The target was the N-terminal domain of a co-chaperone DjlA domain-containing protein from Moorena.

Target sequence: MSVANELVYHAIKMSSADGVYADAERAKVKEAAKILGVADDIVLTLESLVEMERTVVKMRKALIHVNTL

Its site was a mostly helical surface, with a nonpolar middle bordered by charged side chains and a short loop. The binder was a 92-residue minibinder that met it with its second and third helices.

Starting binder: NLKKLAIEIIKNLAKEYSGEEARLLLQIFISHFLILKVIRRITPKKDLKKDAKKNHKKFKIQVKEEIEDEEVAKKLIEAGEELTKELLKEVN

Structure prediction before any mutation:
């Protein structure tokens, strides 16, 4: 099921948008996932996905997206 | 009430936008609404205002990051602000 997973994905992105994904925010995301019926292992996977996406953005900014023109 | 306001905003977004843009806007908004419901349920009353405001700040950052059209982003941020204000009114 992708709709519920997508909602949890966006909740993780919002909850960590300022660069801080504290335990309190994580607890709220896990409660939202329970409401949506998204299993804990899927939540962990989505958290990893968001972290990887943010790492890619940081790497592109640091190495490719240069202030050259 | 919070749910009634959220449903009204969802309907308006679904009418005004279409395709993948509507899907993205709705996903971002609905996820925000769900987190606000969780905040209302599990956050102690003494911390509710602080947590709701912090959540809105994070929501704004997410919207600005994901929505390139500044007018659309502003509209979504205002909708989220309305939800946050409604939550805080219900706490009284």
């Amino acid at each position: 099921m992708s709709v519920a997973n997508e909602l949890v994905y966006h909740a993780i992105k919002m909850s960590s948008a300022d660069g801080v994904y504290a335990d309190a925010e994580r607890a709220k995301v896990k409660e939202a996932a329970k409401i949506l019926g998204v299993a804990d292992d899927i939540v962990l996977t989505l958290e990893s996905l968001v972290e990887m996406e943010r790492t890619v953005v940081k790497m592109r900014k640091a190495l490719i997206h240069v202030n050259t023109l | 009430n919070l749910k009634k306001l959220a449903i009204e905003i969802i309907k308006n977004l679904a009418k005004e936008y279409s395709g993948e843009e509507a899907r993205l806007l709705l996903q971002i908004f609905i996820s925000h609404f769900l987190i606000l419901k969780v905040i209302r349920r599990i956050t102690p009353k003494k911390d509710l205002k602080k947590d709701a405001k912090k959540n809105h700040k994070k929501f704004k950052i997410q919207v600005k990051e994901e929505i390139e059209d500044e007018e659309v982003a502003k509209k979504l941020i205002e909708a989220g602000e309305e939800l946050t204000k409604e939550l805080l009114k219900e706490v009284n």

All structures and outcomes here were computed, and none was measured. Each trial changed only the binder and was compared with the best design so far.

The first trial was R23H+I42L+F59D. R23 had formed a salt bridge with the target's E6, I42 had grazed its K28 and E31, and F59 had rested on its M14. The variant was predicted to bind far worse, and no reliable complex emerged. Putting a carboxylate where a ring had covered methionine was a plausible cause, though the three changes could not be separated.

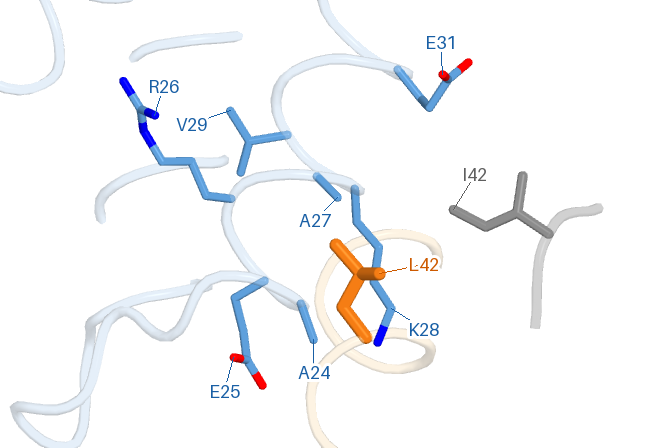
I42L near the target's K28 and E31, overlaid on the earlier pose, with the old side chain gray, the new one orange and target residues blue. Here and below, any dashes link polar atoms that lie close in one sampled model; the description keeps to bonds found in a majority of the models.

In L25A+R41K+Q62F, L25 had no regular partner, R41 had paired with the target's E31, and Q62 had lain against its K13 and M14 while hydrogen bonding to the H10 backbone. Predicted affinity decreased. K41 kept the salt bridge and F62 kept the packing, but phenylalanine could not make the hydrogen bond. That loss may have mattered, as may the binder's Q27 coming away from the target's L7.

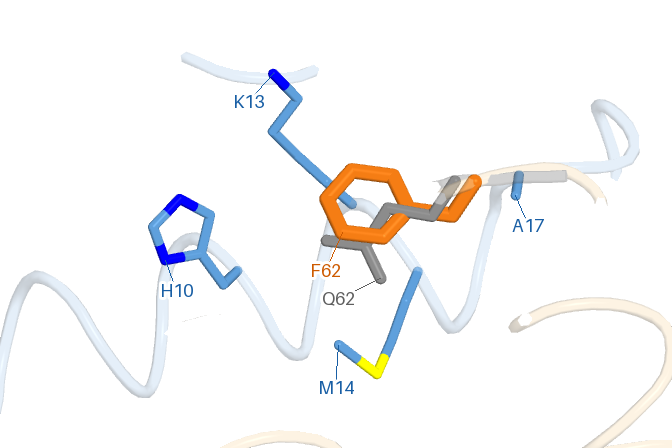
Q62F beside the target's H10, K13, M14 and A17.

Next came I28A+F59Y+I61F. I28 had only brushed the target's H10, F59 had touched its M14, and I61 had sat on its loop residues A17 and D18. The calculation strongly disfavored the set. Both new rings kept the old partners, but the binder's Q27 lost its hydrogen bond and its K58 lost a salt bridge to the target's E25. The added bulk may have shifted how the helices sat.

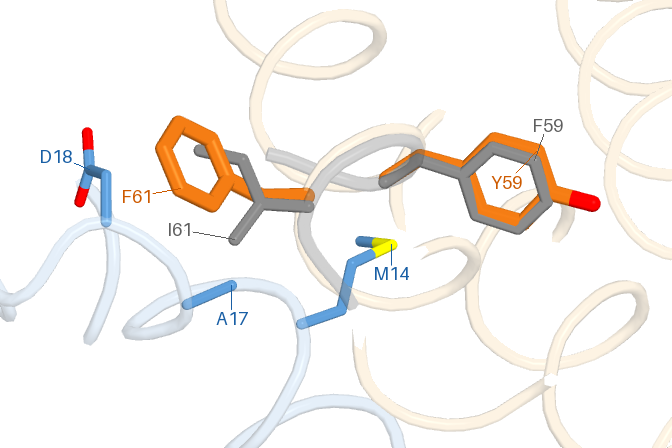
I61F and F59Y with the target's M14, A17 and D18.

R23E+R41Y+E66W replaced residues that had formed salt bridges with the target's E6, E31 and K13, respectively. It was predicted to bind much more weakly. E23 found no lasting contact, Y41 hardly reached E31, and W66 lay across the target's Y9, H10 and K13. The new packing apparently could not make up for the lost charge pairs, and an acid at 23 may also have been repelled by E6.

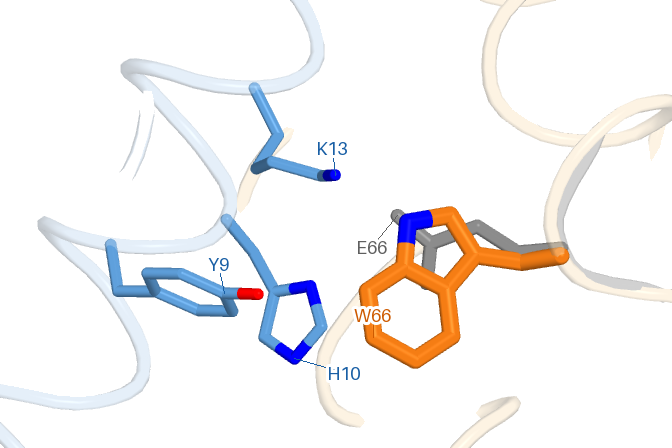
E66W next to the target's Y9, H10 and K13.

E65W altered a glutamate that had made only glancing contact with the target's R54. Predicted affinity fell sharply, and the complex could not be modelled with confidence. So light a contact did not explain so large an effect. Perhaps the acid's attraction to arginine counted for more than it seemed, or the indole did not fit.

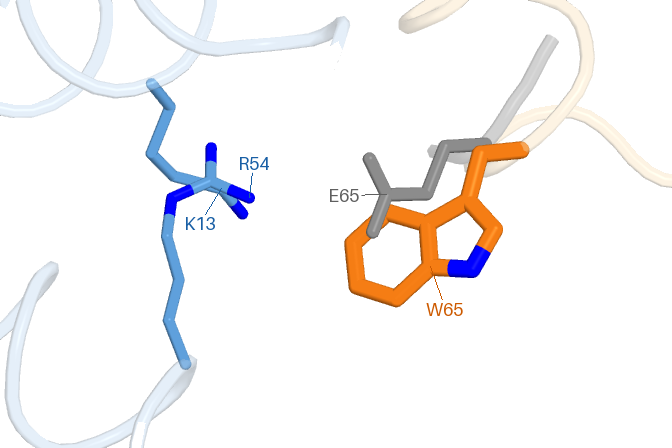
E65W near the target's K13 and R54.

E66Y changed only the residue that had paired with the target's K13. It was predicted to weaken binding. The tyrosine packed against K13 and hydrogen bonded to both it and the target's Y9, yet carried no charge. Together with the earlier tryptophan variant, this suggested that the lysine was better served by an acid than by a ring.

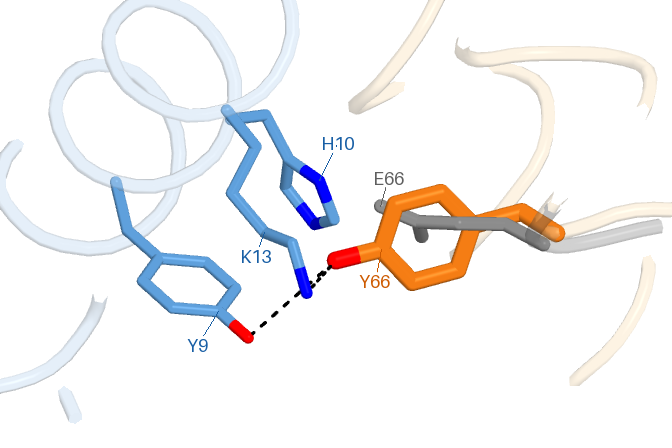
E66Y with the target's Y9, H10 and K13.

With R23Y, the arginine that had bridged to the target's E6 became a tyrosine. Predicted binding was essentially unchanged. Y23 lay against E6 and hydrogen bonded to it, which seemed a fair exchange for the charge pair. Here, unlike at position 66, a neutral polar ring could stand in.

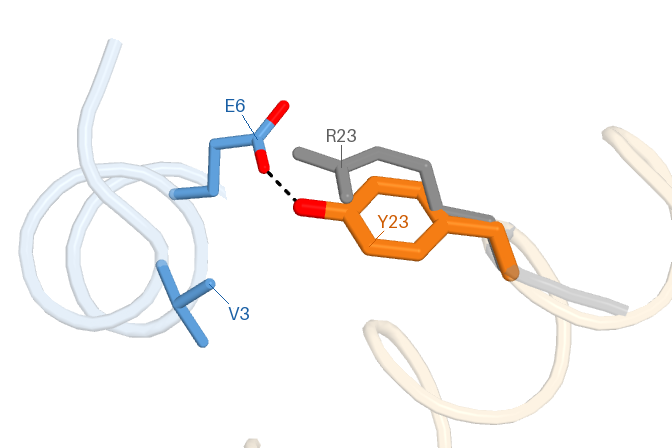
R23Y beside the target's V3 and E6.

Q27L replaced a glutamine that had touched the target's L7 and H10 and hydrogen bonded to the L7 backbone. The variant was predicted to bind more tightly and became the best design so far. L27 gave up the hydrogen bond but packed against E6 as well as L7 and H10. Leucine probably suited this partly nonpolar surface because it could cover it without burying an amide.

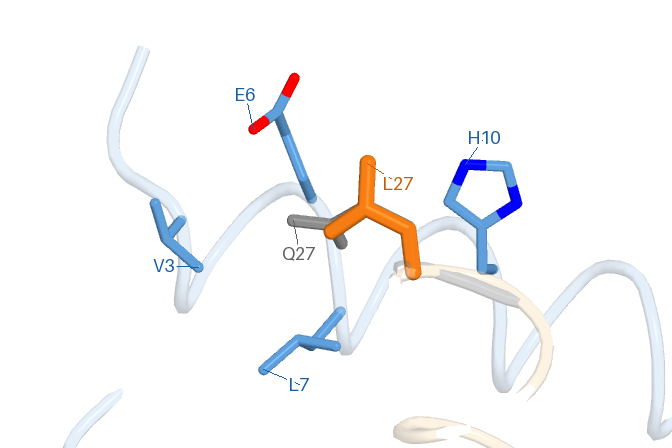
Q27L among the target's V3, E6, L7 and H10.

On the design now carrying L27, R41Q removed the arginine that had paired with the target's E31. The calculation showed no real preference. Q41 merely skimmed the target's E31 and I35, so the salt bridge appeared dispensable, perhaps because water competes well for charges at the edge of an interface.

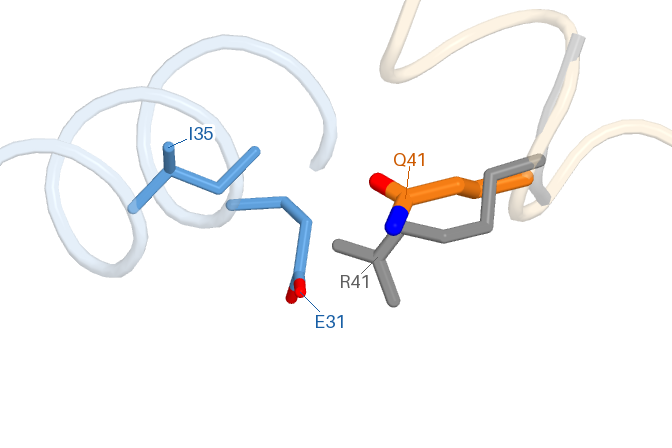
R41Q near the target's E31 and I35.

R23W+I42V+I61R involved the binder's salt bridge to the target's E6, its faint contact with K28 and E31, and its packing on A17 and D18. Binding was predicted to be far weaker. W23 hydrogen bonded to E6 and reached the target's V3, while V42 lost touch. R61 stayed on the loop without forming a salt bridge, and the binder's K58 lost both its packing and its charge pair with D18. A long cation at 61 may have disturbed that lysine, although it was not tested alone.

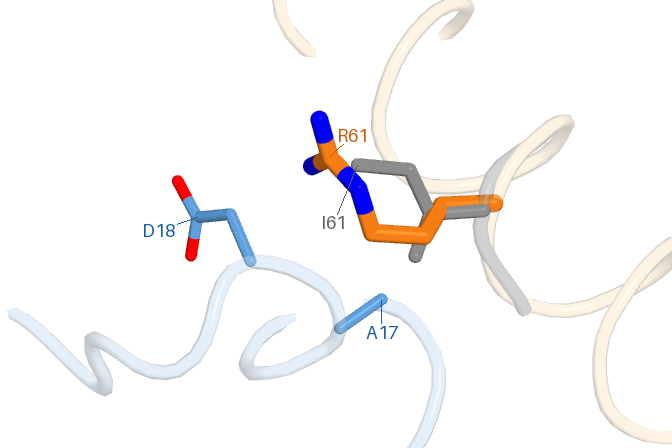
I61R against the target's A17 and D18.

I42E put an acid in place of an isoleucine that had scarcely met the target's K28 and E31. Predicted affinity stayed about level. E42 ended up close to the like charge of E31 with no evident penalty, suggesting that this position was too peripheral to matter much.

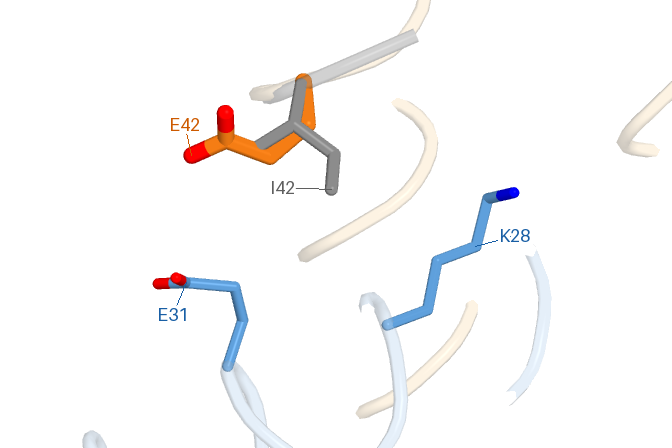
I42E near the target's K28 and E31.

In I35L+R41E+F59W, the binder's I35 had nestled among the target's A11, M14, K28 and V29, R41 had paired with E31, and F59 had lain on M14. The combination was disfavored by the calculation. L35 and W59 kept the same partners, E41 made no charge pair, and the binder's Q62 lost its backbone hydrogen bond to the target's H10. Altered shapes around M14 may have been responsible, or the new acid near E31.

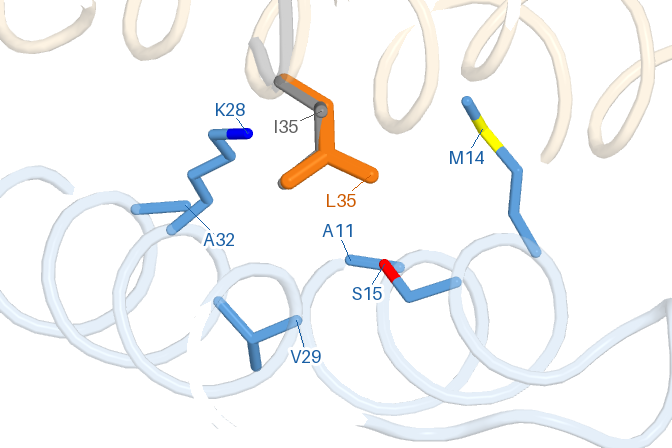
I35L among the target's A11, M14, S15, K28, V29 and A32.

R41H again replaced the arginine paired with the target's E31. It was predicted to bind about as well as the best design so far. H41 made no consistent contact with the target, which agreed with the glutamine result: this salt bridge seemed to contribute little.

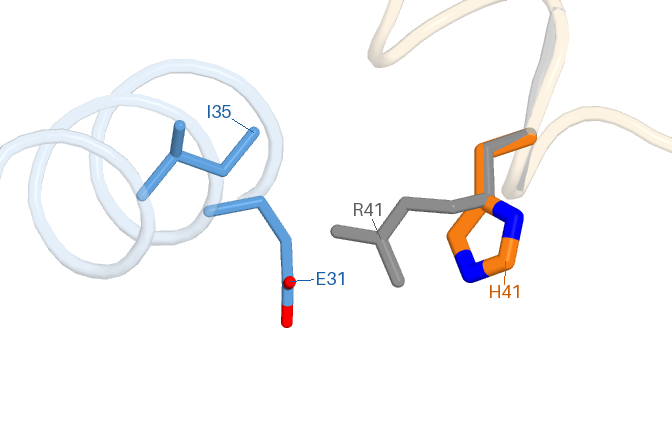
R41H with the target's E31 and I35.

S31K+H32R+Q62E changed the middle of the interface. S31 had sat against the target's L7, H10 and A11, H32 against its M14, and Q62 against K13 and M14, with a hydrogen bond to the H10 backbone. The prediction was for much weaker binding, with no dependable placement of the binder. Long, charged side chains probably lacked both room and water in this close-packed region, though no single change could be blamed.

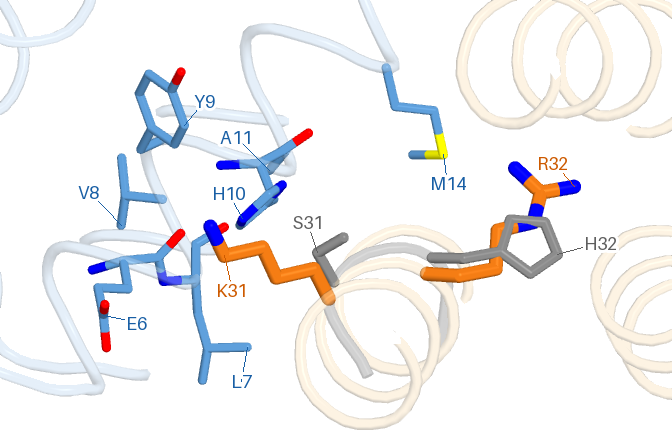
S31K and H32R, overlaid on the earlier pose, near the target's L7, H10, A11 and M14.

Then came L27G+N55Q+I61L. L27 had covered the target's E6, L7 and H10, N55 had grazed its M14, and I61 had rested on A17 and D18. Predicted affinity hardly moved. Q55 and L61 kept their predecessors' contacts, while G27 made very little. Nearby, the binder's R23 and I28 gained packing on the target's E6 and H10, and its S31 hydrogen bonded to the L7 backbone. These may have compensated. Leucine's earlier advantage might also have come partly from simply removing the glutamine.

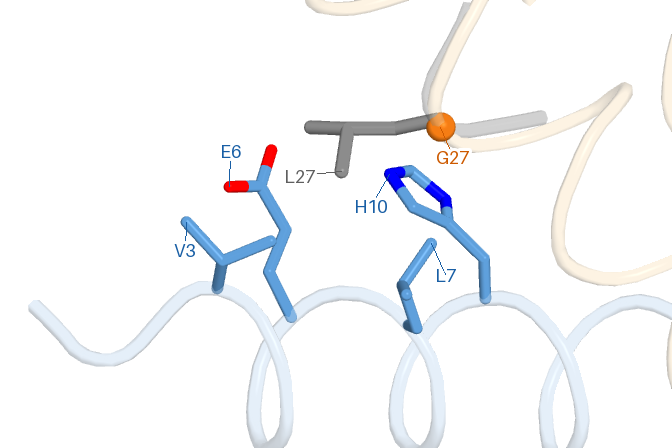
L27G with the target's V3, E6, L7 and H10.

K58A+F59L+I61L included a particularly well-connected residue. K58 had formed salt bridges with the target's D18 and E25 and hydrogen bonds to the backbone of its S15 and V20, while F59 had touched M14 and I61 the loop. This variant was predicted to bind worse. A58 reached only M14, both leucines kept the old partners, and the binder's Q62 lost its hydrogen bond. Losing the lysine's polar network was the likeliest cause, though the smaller residue at 59 could have contributed.

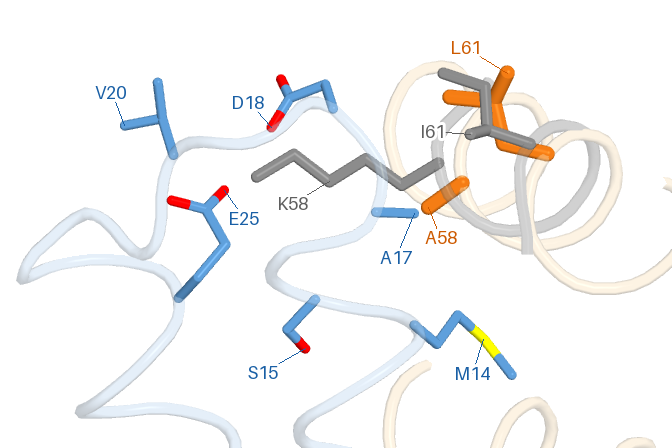
K58A and I61L beside the target's M14, S15, A17, D18, V20 and E25.

In I35V+F59A+E65I, the binder's I35 had packed among the target's A11, M14, K28 and V29, and F59 on M14. E65, in the model of the best design so far, had formed a salt bridge with the target's R54. The calculation heavily disfavored the variant and gave no trustworthy complex. Shrinking two side chains around M14 may have left a cavity. The lost acid was another suspect, since E65W alone had fared similarly.

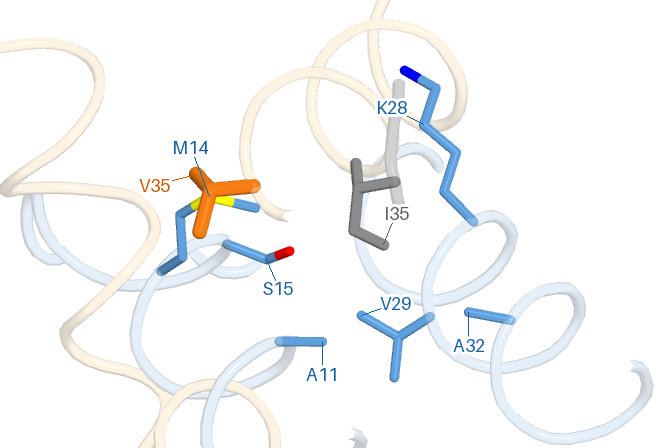
I35V, overlaid on the earlier pose, among the target's A11, M14, K28 and V29.

For I30M+N55E+F59W, the old contacts were I30 on the target's L7, and N55 (lightly) and F59 on its M14. The changes were predicted to weaken binding. M30 stayed on L7, and E55 and W59 both packed on M14. The binder's S31 left L7, and its Q62 traded the hydrogen bond to the target's H10 for one to R54. That H10 bond had also vanished in the other W59 variant, hinting that the larger ring displaced its neighbor.

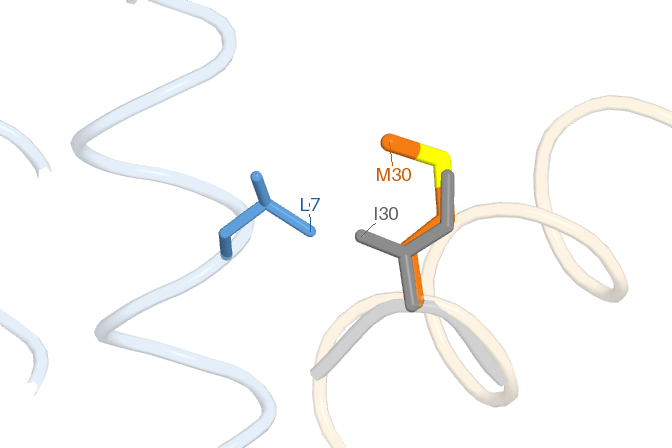
I30M against the target's L7.

S31A+T43D+Q62H changed positions in both helices and the loop between them. S31 had touched the target's L7, H10 and A11, T43 had just reached its K28, and Q62 had packed on K13 and M14 while bonding to the H10 backbone. Predicted affinity increased, and this became the best design so far. A31 sat on H10 and A11, and H62 kept the packing while hydrogen bonding to H10. D43 formed a salt bridge with K28 as the binder's D51 lost its own, and the binder's I28 settled onto H10. Alanine plausibly suited the tight spot, and histidine offered a ring that could still hydrogen bond, but the credit belonged to the set.

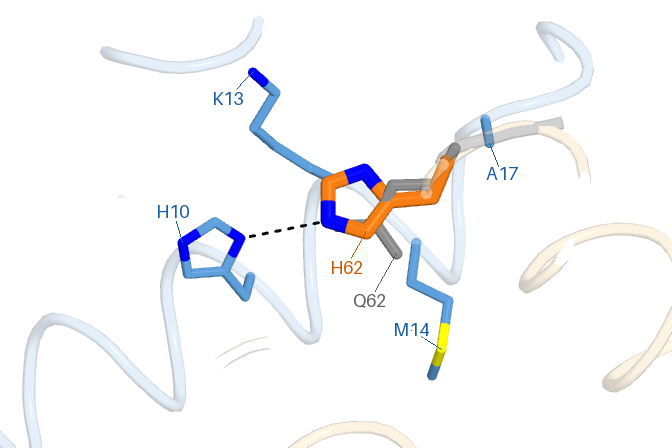
Q62H beside the target's H10, K13, M14 and A17.

That design was the best overall. It carried Q27L+S31A+T43D+Q62H, had a confidently modelled interface, and was predicted to bind better than the starting binder.

Final binder: NLKKLAIEIIKNLAKEYSGEEARLLLLIFIAHFLILKVIRRIDPKKDLKKDAKKNHKKFKIHVKEEIEDEEVAKKLIEAGEELTKELLKEVN

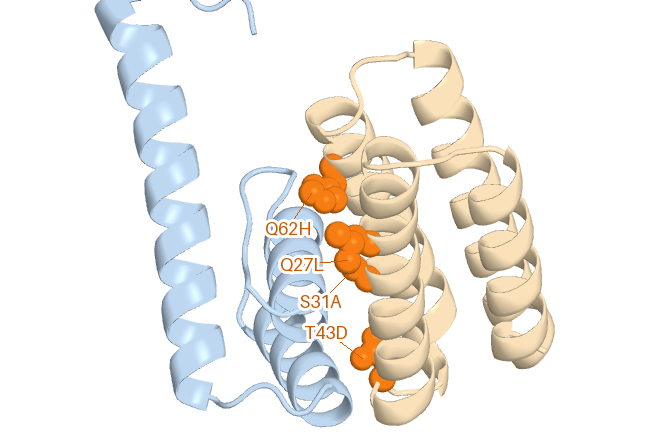
The final complex, with the target pale blue, the binder pale orange and the side chains that differ from the start as orange spheres.

The predictions favored a close-fitting, mostly nonpolar face over the target's L7, H10, A11, M14 and V29. On the binder, that meant leucine rather than glutamine at 27, a small residue at 31, isoleucine at 30 and 35, and phenylalanine at 59. Every variant that replaced F59 was predicted to bind worse, although each carried other changes too. Position 61 appeared to suit a medium aliphatic side chain against the target's A17 and D18, and position 62 one that could both pack and hydrogen bond to H10.

Around that face, the calculation favored keeping lysine at 58 for the target's D18, E25 and nearby backbone, and acids at 65 and 66 for its R54 and K13. An aspartate at 43, facing the target's K28, belonged to a favored set. Binder positions 23, 41 and 42 were more forgiving, accepting single substitutions with little predicted effect. The things to avoid, by these predictions, were new charges in the packed center, larger or smaller side chains at 59, bulky ones at 61, and aromatic rings in place of the acids at 65 and 66, even when a ring appeared to add contacts.